The binder covers a surface formed by a helix bearing both glutamates and leucines, a short exposed strand, and a hydrophobic patch on a second helix. The target is a metal-binding protein from Hyphomicrobiales, or possibly one domain of it.

Target sequence: MTSPANAAPILSRTLSIADVPGDGTTVRIVATEAERTALAADLDLPAIHRLEAEVTVKPWSRTGFIMEGRVSADITQTCVVSLDPVEAKVDETIEVKFAPEAEEESWLKRLAAAAEADPEATGEDPPDFFAGGTLDPGAVVEQQFVLGIDPYPRKPGAAFDAAAYGAAEPEEAKPSPFAALAKLKKD

Starting minibinder, 64 residues: RRFRLDRVYAYLYQRNGKWYLAIIYPEDDRGTRYVITKVRLSREEARYLMRNKHDRRAILLFLR

Backbone model:
């Protein structure tokens, strides 16, 4: 049996699409102490001190929705060089499109047709899919938060290059604070 | 989101909170028809692909 912690989002905040007006609605998320404790344990972080987000959900296309916003957090990580605690911030933008699950196969067929027609072409990213008339902005916030965590945290002034440390590099993030600004503008 | 290795395309997406990798590849060497196979991923596997979207070889772990 897969435990709920491995399969289910901790920050879940469901939203009925019936409650989304044409000009959209904004969902504010502030993680509770219990949620931060559970999420820190799930991610093997020493602590999450604050995790907050605002997400605007509005119609996109005839049947879908787009979630736009940002998540910010204050966390403690473990330095990969010294193993000392490292205080860090997460600040990530959110932009995720959703289409009804009934459209999943048509989207996949269009992707296959595009590959057959022009293997060199770059197409638009397809959306994620929802069912049951509900969306979960909290799940999206949690996901984006996790992707914003530095996989190789180091205290300022740590001398060792961690590139050799992680043989199976899970993400090639730019280690400089300047890279965070460039990440916001770069593809 | 999208990955490409030669004539193999992969699309990472969520459906109802679960992660899937749709793999699109040619039916055979002579055919121009493409086949779609879906693989359910764990949350950790999806995170790996999302973090390694620049590495065209990342999807090799999921091809059989």
């Amino acid at each position: 049996m897969t435990s709920p912690a491995n399969a289910a989002p901790i920050l879940s905040r469901t939203l009925s699409i019936a409650d989304v007006p044409g000009d959209g609605t904004t969902v504010r998320i502030v993680a509770t102490e219990a949620e931060r404790t559970a999420l820190a344990a799930d991610l093997d972080l020493p602590a999450i001190h604050r995790l907050e987000a605002e997400v605007t959900v509005k119609p996109w296309s005839r049947t879908g929705f787009i979630m736009e916003g940002r998540v910010s957090a204050d966390i403690t990580q473990t330095c990969v060089v010294s193993l000392d605690p490292v205080e860090a911030k997460v600040d990530e933008t959110i932009e995720v499109k959703f289409a009804p699950e009934a459209e999943e196969e048509s989207w996949l067929k269009r992707l296959a047709a595009a590959a057959e027609a022009d293997p060199e072409a770059t197409g638009e990213d397809p959306p994620d899919f929802f069912a049951g008339g509900t969306l979960d902005p909290g799940a999206v916030v949690e996901q984006q938060f996790v992707l914003g965590i530095d996989p190789y945290p180091r205290k300022p002034g740590a001398a060792f290059d961690a590139a050799a440390y992680g043989a199976a590099e899970p993400e090639e993030a730019k280690p400089s604070p300047f890279a965070a600004l460039a990440k916001l503008k770069k593809d | 989101r999208r990955f490409r290795l030669d004539r193999v395309y992969a699309y990472l997406y969520q459906r109802n909170g679960k992660w899937y990798l749709a793999i699109i590849y040619p039916e055979d060497d002579r055919g121009t028809r493409y086949v779609i196979t879906k693989v359910r991923l764990s949350r950790e596997e999806a995170r790996y692909l999302m973090r390694n979207k620049h590495d065209r070889r990342a999807i090799l772990l999921f091809l059989r």

None of these binders was made or assayed, so all structures and effects on binding are predictions. In the starting model, the binder's three strands lay across target Glu104 to Glu116, with the first also pairing with target Asp128 and Phe129. Its first helix reached target Asp42, Val146 and Leu147.

## Mutant 1: Q14H/N16E/W19Y/R43N

Binder Gln14 and Asn16 hydrogen-bonded to the target strand, and to Gln143 and Glu101 respectively. Binder Trp19 lay against Gln143, and Arg43 paired with target Asp42. The mutant was predicted to impair binding. It had no reliable pose, perhaps partly because the new Glu16 repelled target Glu101.

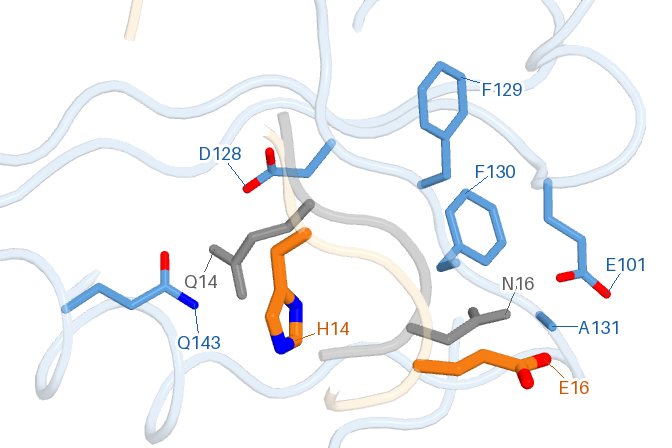
N16E and Q14H near target Glu101, Asp128 and Gln143, with old side chains gray, new ones orange and target residues blue. The close-ups each come from a single predicted structure, whose polar contacts are dashed; the text follows the consensus of the predictions, so the two can differ.

## Mutant 2: K38Y/N52K

Binder Lys38 formed a salt bridge with target Glu104 and touched Leu108, while Asn52 had no lasting contact. The modelled interaction got stronger, and both mutations were kept. Tyr38 rested on the same two residues, possibly covering them better with its ring, and Lys52 stayed free. The binder also shifted, bringing its Arg7 and Tyr9 to target Glu116.

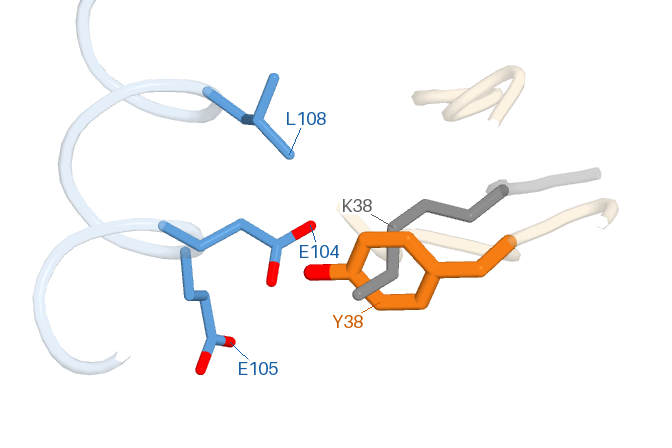
K38Y beside target Glu104, Glu105 and Leu108.

## Mutant 3: I36V/F62Y

Binder Ile36 sat against target Leu108 and Lys109, and Phe62 against target Pro177. The pair was predicted to be very harmful. No dependable pose emerged. Either a shorter side chain or an added hydroxyl could have disturbed nonpolar packing.

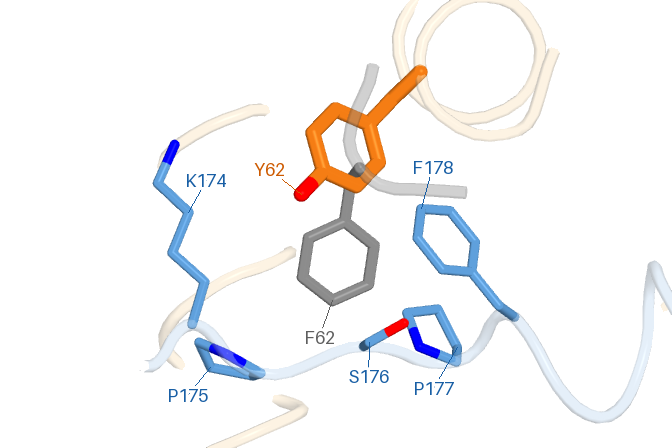
F62Y overlaid on the earlier pose, near target Pro177 and Phe178.

## Mutant 4: R1Q/R15M

Binder Arg1 and Arg15 formed salt bridges with target Asp128 and Glu104, respectively. The modelled interaction got weaker. Met15 still lay on target Glu101 and Phe129, but both bridges disappeared, as did a backbone bond from binder Asn16 to Phe129. Losing positive charge beside this acidic surface probably contributed.

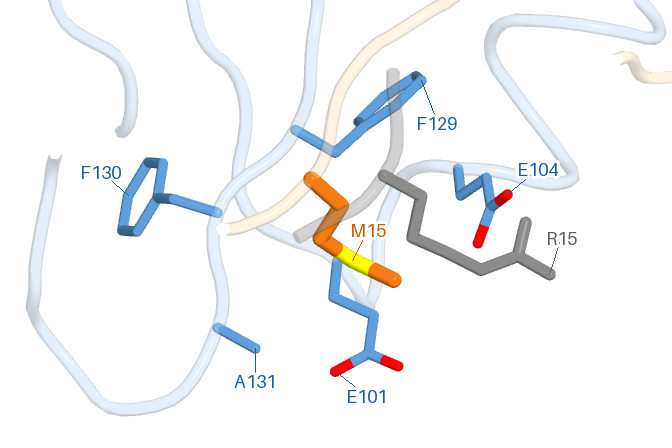
R15M among target Glu101, Glu104 and Phe129.

## Mutant 5: R1H/W19Y

This mutant replaced binder Arg1, paired with target Asp128, and Trp19, which covered target Gln143. It was predicted to impair binding severely and could not be placed with confidence. The smaller ring at 19 may have been a liability, as in mutant 1, but was never tried alone.

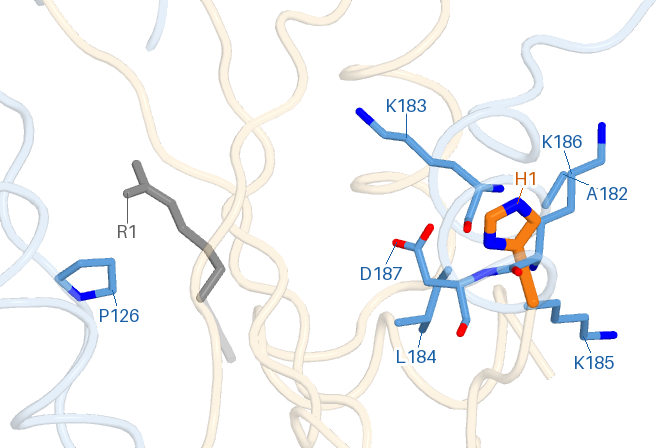
R1H overlaid on the earlier pose, near target Pro126 and Ala182 to Asp187.

## Mutant 6: R47F/R64F

Binder Arg47 leaned on target Val146, whereas Arg64 had no regular partner. The modelled interaction became much weaker. Phe47 reached target Gln143, Val146 and Leu147, and Phe64 stayed free, but the binder moved and its Arg7 and Tyr9 lost target Glu116. Local packing may have come at the expense of those polar bonds.

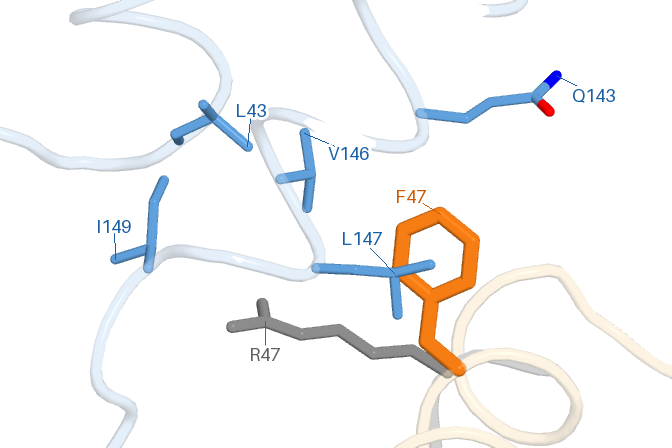
R47F beside target Gln143, Val146 and Leu147.

## Mutant 7: Y9H/Y34P/Y38W/R47Q

Binder Tyr9 hydrogen-bonded to target Glu116, which Tyr34 only grazed. Binder Tyr38 covered target Glu104 and Leu108, and Arg47 met target Val146. The set was predicted to be very harmful and gave no reliable pose. Proline may have disrupted the binder's third strand, since it cannot donate a backbone hydrogen bond.

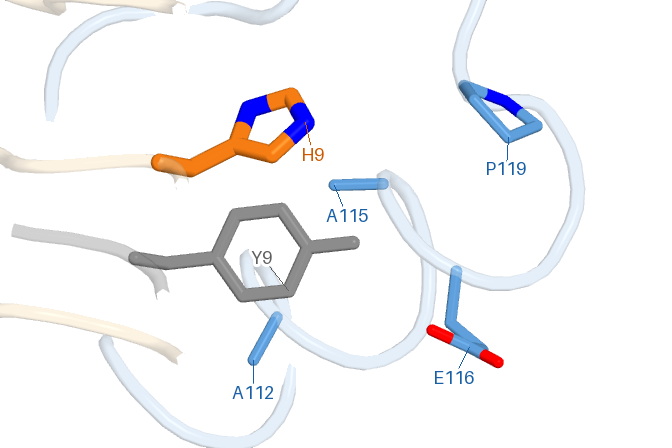
Y9H near target Ala112, Ala115 and Glu116.

## Mutant 8: Y34F/L61P

Binder Tyr34 made only glancing contact with target Lys109 and Glu116, and Leu61 had no steady partner. The mutations were predicted to improve binding and joined the best design so far. In a shifted pose, Phe34 settled on target Ala112, Ala113 and Glu116, suggesting that a ring without a hydroxyl suited the alanines. Pro61 remained off the interface, though it could have acted indirectly.

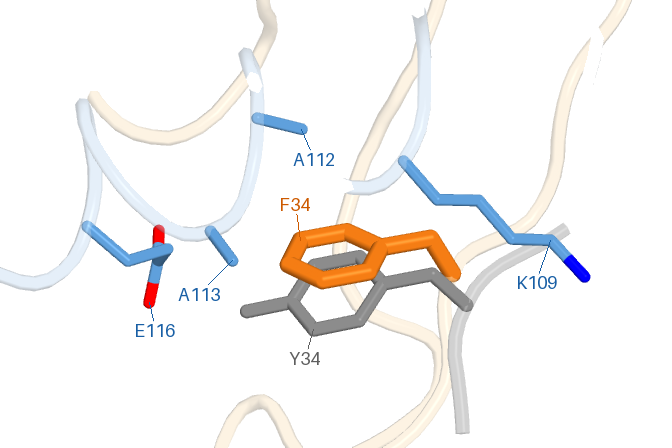
Y34F beside target Ala112, Ala113 and Glu116.

## Mutant 9: R1K/L12Q/F34H/R51L

Binder Arg1 was now unengaged, Leu12 brushed target Pro126, and Phe34 covered the alanines. Binder Arg51 hydrogen-bonded to the backbone of target Leu147 and Ile149. The modelled interaction weakened. His34 only skimmed target Glu116, and Leu51 moved to target Ala180, so lost packing and lost hydrogen bonds were both plausible causes.

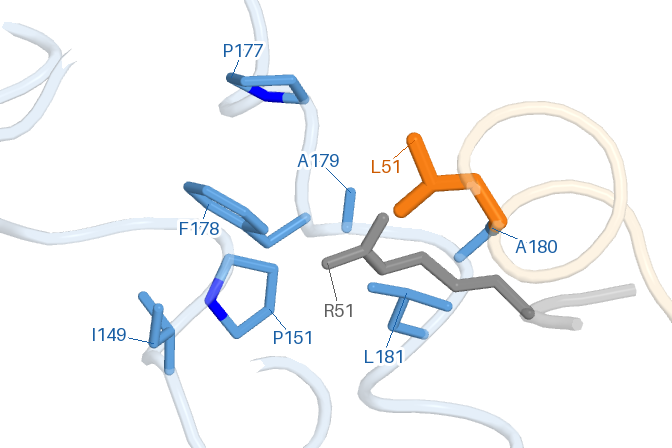
R51L near target Ile149, Pro151 and Ala180.

## Mutant 10: Y11M/Q14R/R15K/M50S

Binder Tyr11 touched target Leu108, Leu111 and Pro126, while binder Gln14, Arg15 and Met50 met target Asp128, Glu104 and Leu147, respectively. The combination was predicted to be harmless but no real gain, and was not kept. Met11 preserved the packing, Lys15 retained the Glu104 salt bridge, and Arg14 added one to Asp128. That may have offset Ser50's scant contact with Leu147.

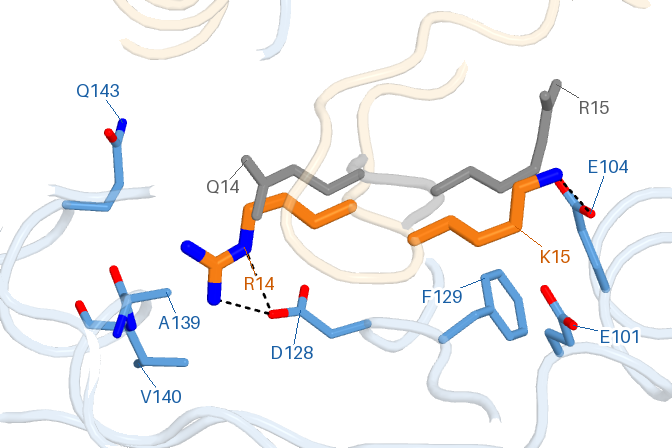
Q14R and R15K with target Glu104, Asp128 and Phe129.

## Mutant 11: I36R/R57M

Binder Ile36 rested on target Leu108 and Lys109, and Arg57 had no lasting contact. The pair was predicted to impair binding greatly. No trustworthy pose was found, and a long, positive side chain probably fitted poorly beside a leucine and a lysine.

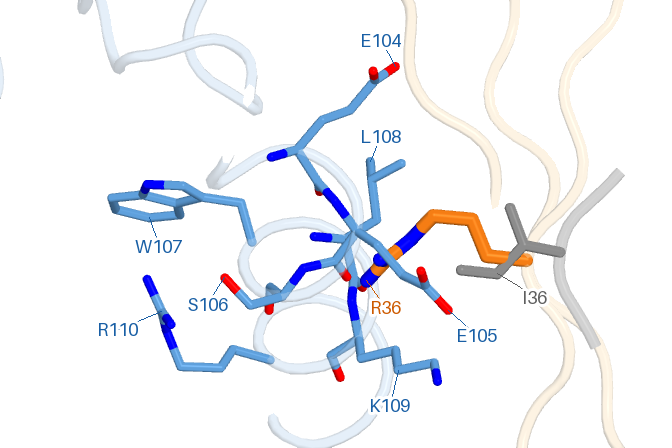
I36R overlaid on the earlier pose, by target Leu108 and Lys109.

## Mutant 12: R15H/R43E

Binder Arg15 and Arg43 paired with target Glu104 and Asp42, respectively. Replacing them was predicted to be very harmful, and left the pose uncertain. Mostly neutral histidine would likely give up one salt bridge, while glutamate would turn the other into a repulsion.

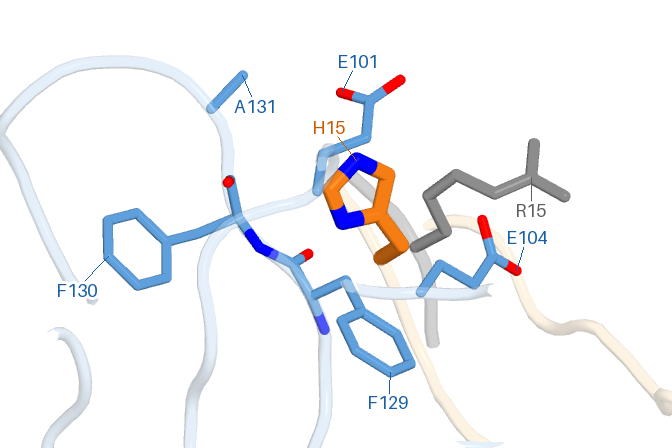
R15H overlaid on the earlier pose, near target Glu101, Glu104 and Phe129.

## Mutant 13: R1Y/L12P/R15T/Y38F

Binder Arg1 was free, Leu12 grazed target Pro126, and Arg15 and Tyr38 both contacted target Glu104. The modelled interaction got far weaker, with no reliable pose. Proline in the first strand and the lost charge at 15 were both suspects, so little could be inferred about Phe38.

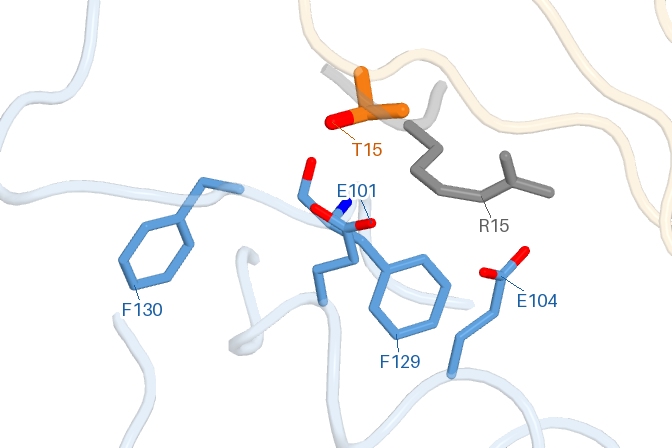
R15T overlaid on the earlier pose, beside target Glu101, Glu104 and Phe129.

## Mutant 14: Y13L/K52N

Binder Tyr13 hydrogen-bonded to target Glu104 and nestled among Leu108, Pro126 and Phe129, while binder Lys52 had no partner. The mutant was predicted to impair binding. Leu13 kept the hydrophobic contacts but lost Glu104, and binder Tyr11 and Asn16 each lost a bond to the target backbone. Tyrosine seemed to suit this partly polar site.

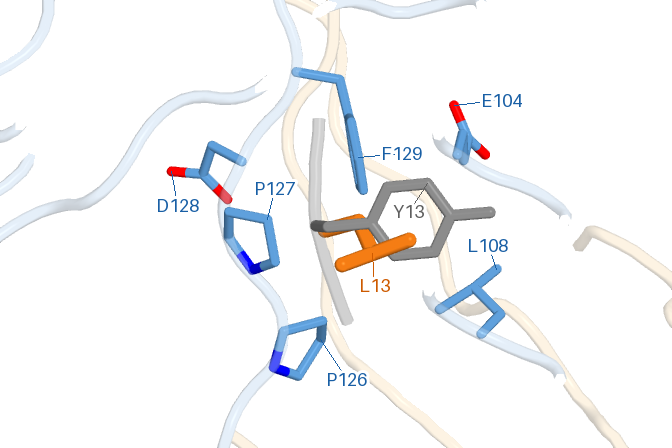
Y13L among target Glu104, Leu108, Pro126 and Phe129.

## Mutant 15: Y9R/Q14M

Binder Tyr9 and Gln14 hydrogen-bonded to target Glu116 and Gln143, respectively. The mutations were predicted to be harmful. The pose shifted, Arg9 bonded to the backbone of target Ala115 instead, and Met14 kept the strand pairing without the Gln143 hydrogen bond. Either lost bond may have mattered.

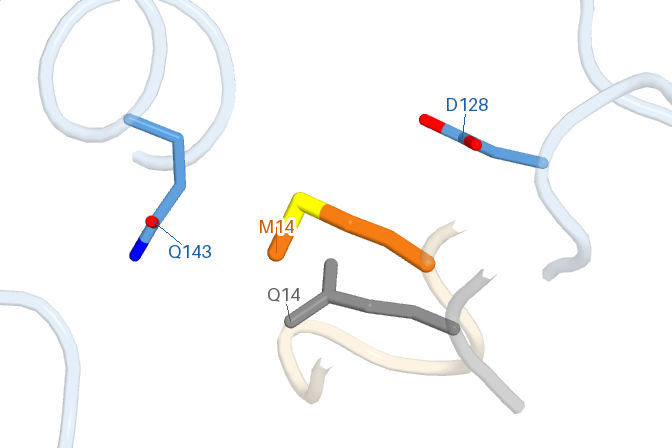
Q14M with target Asp128 and Gln143.

## Mutant 16: Y38N/R43M

Binder Tyr38 lay over target Glu104 and Leu108, and Arg43 bridged to target Asp42. The modelled interaction weakened sharply. Asn38 hardly reached its neighbours and Met43 made no steady contact, so the mutant probably loosened two separate anchors.

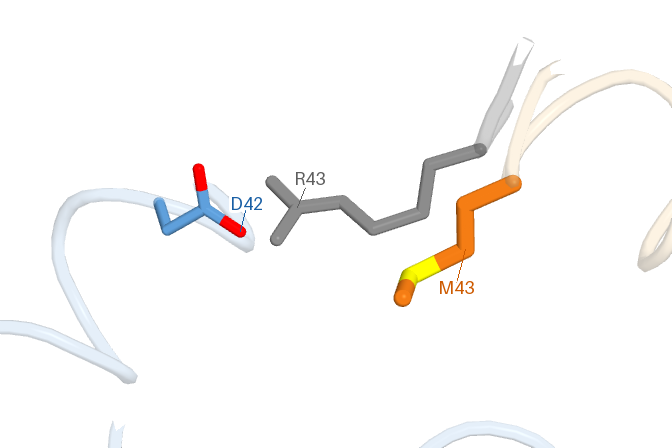
R43M near target Asp42.

## Mutant 17: Q14T/K18E/Y20R/T37R

Binder Gln14 bonded to the target strand and Gln143, while binder Lys18, Tyr20 and Thr37 had no persistent contacts. The set was predicted to be helpful and was kept. Thr14 held the strand pairing and added a hydrogen bond to target Asp128, Glu18 bonded to target Asn6, and Arg20 bridged to target Glu104. Arg37 stayed free, and binder Arg15 gained a salt bridge to target Glu101. The wider polar network was the likely reason, though no mutation was isolated.

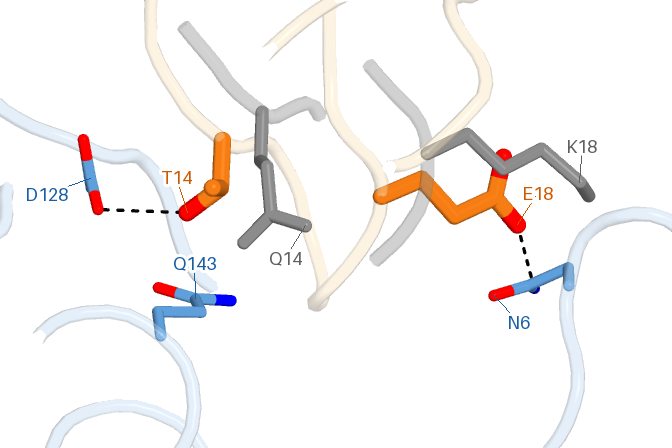
Q14T and K18E with target Asn6, Asp128 and Gln143.

## What the predictions favor

The best design overall carried Q14T/K18E/Y20R/Y34F/T37R/K38Y/N52K/L61P and was predicted to bind far better than the starting one.

Final sequence: RRFRLDRVYAYLYTRNGEWRLAIIYPEDDRGTRFVIRYVRLSREEARYLMRKKHDRRAILPFLR

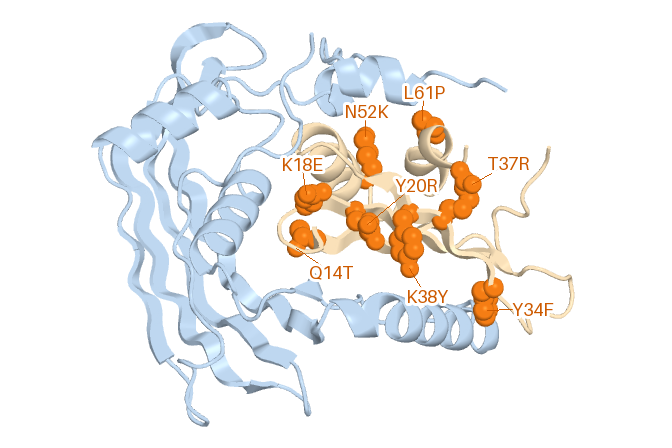
The final complex, with the target pale blue, the binder pale orange and mutated side chains as orange spheres.

The predictions favor a binder whose backbone pairs with target Asp128 and Phe129 through positions 14 and 16, with a side chain at 14, such as threonine, that can also bond to Asp128. They favor positive residues at binder 15 and 20 facing target Glu104, and at 43 facing target Asp42.

Along the target helix, the preferred binder residues were Tyr9 and Tyr13, which combined packing with hydrogen bonds to glutamates, Ile36 and Tyr38 over target Leu108, and Phe34 on the alanines. Binder Trp19, Arg47, Met50 and Arg51 covered the stretch from target Gln143 to Pro151.

Because mutations always came in groups, each preference is an inference. With that limit, the predictions argue against proline in the binder's strands, loss of positive charge at 15 or 43, a charged residue at 36, a small polar one at 38, and added bulk that pulls the binder away from target Glu116.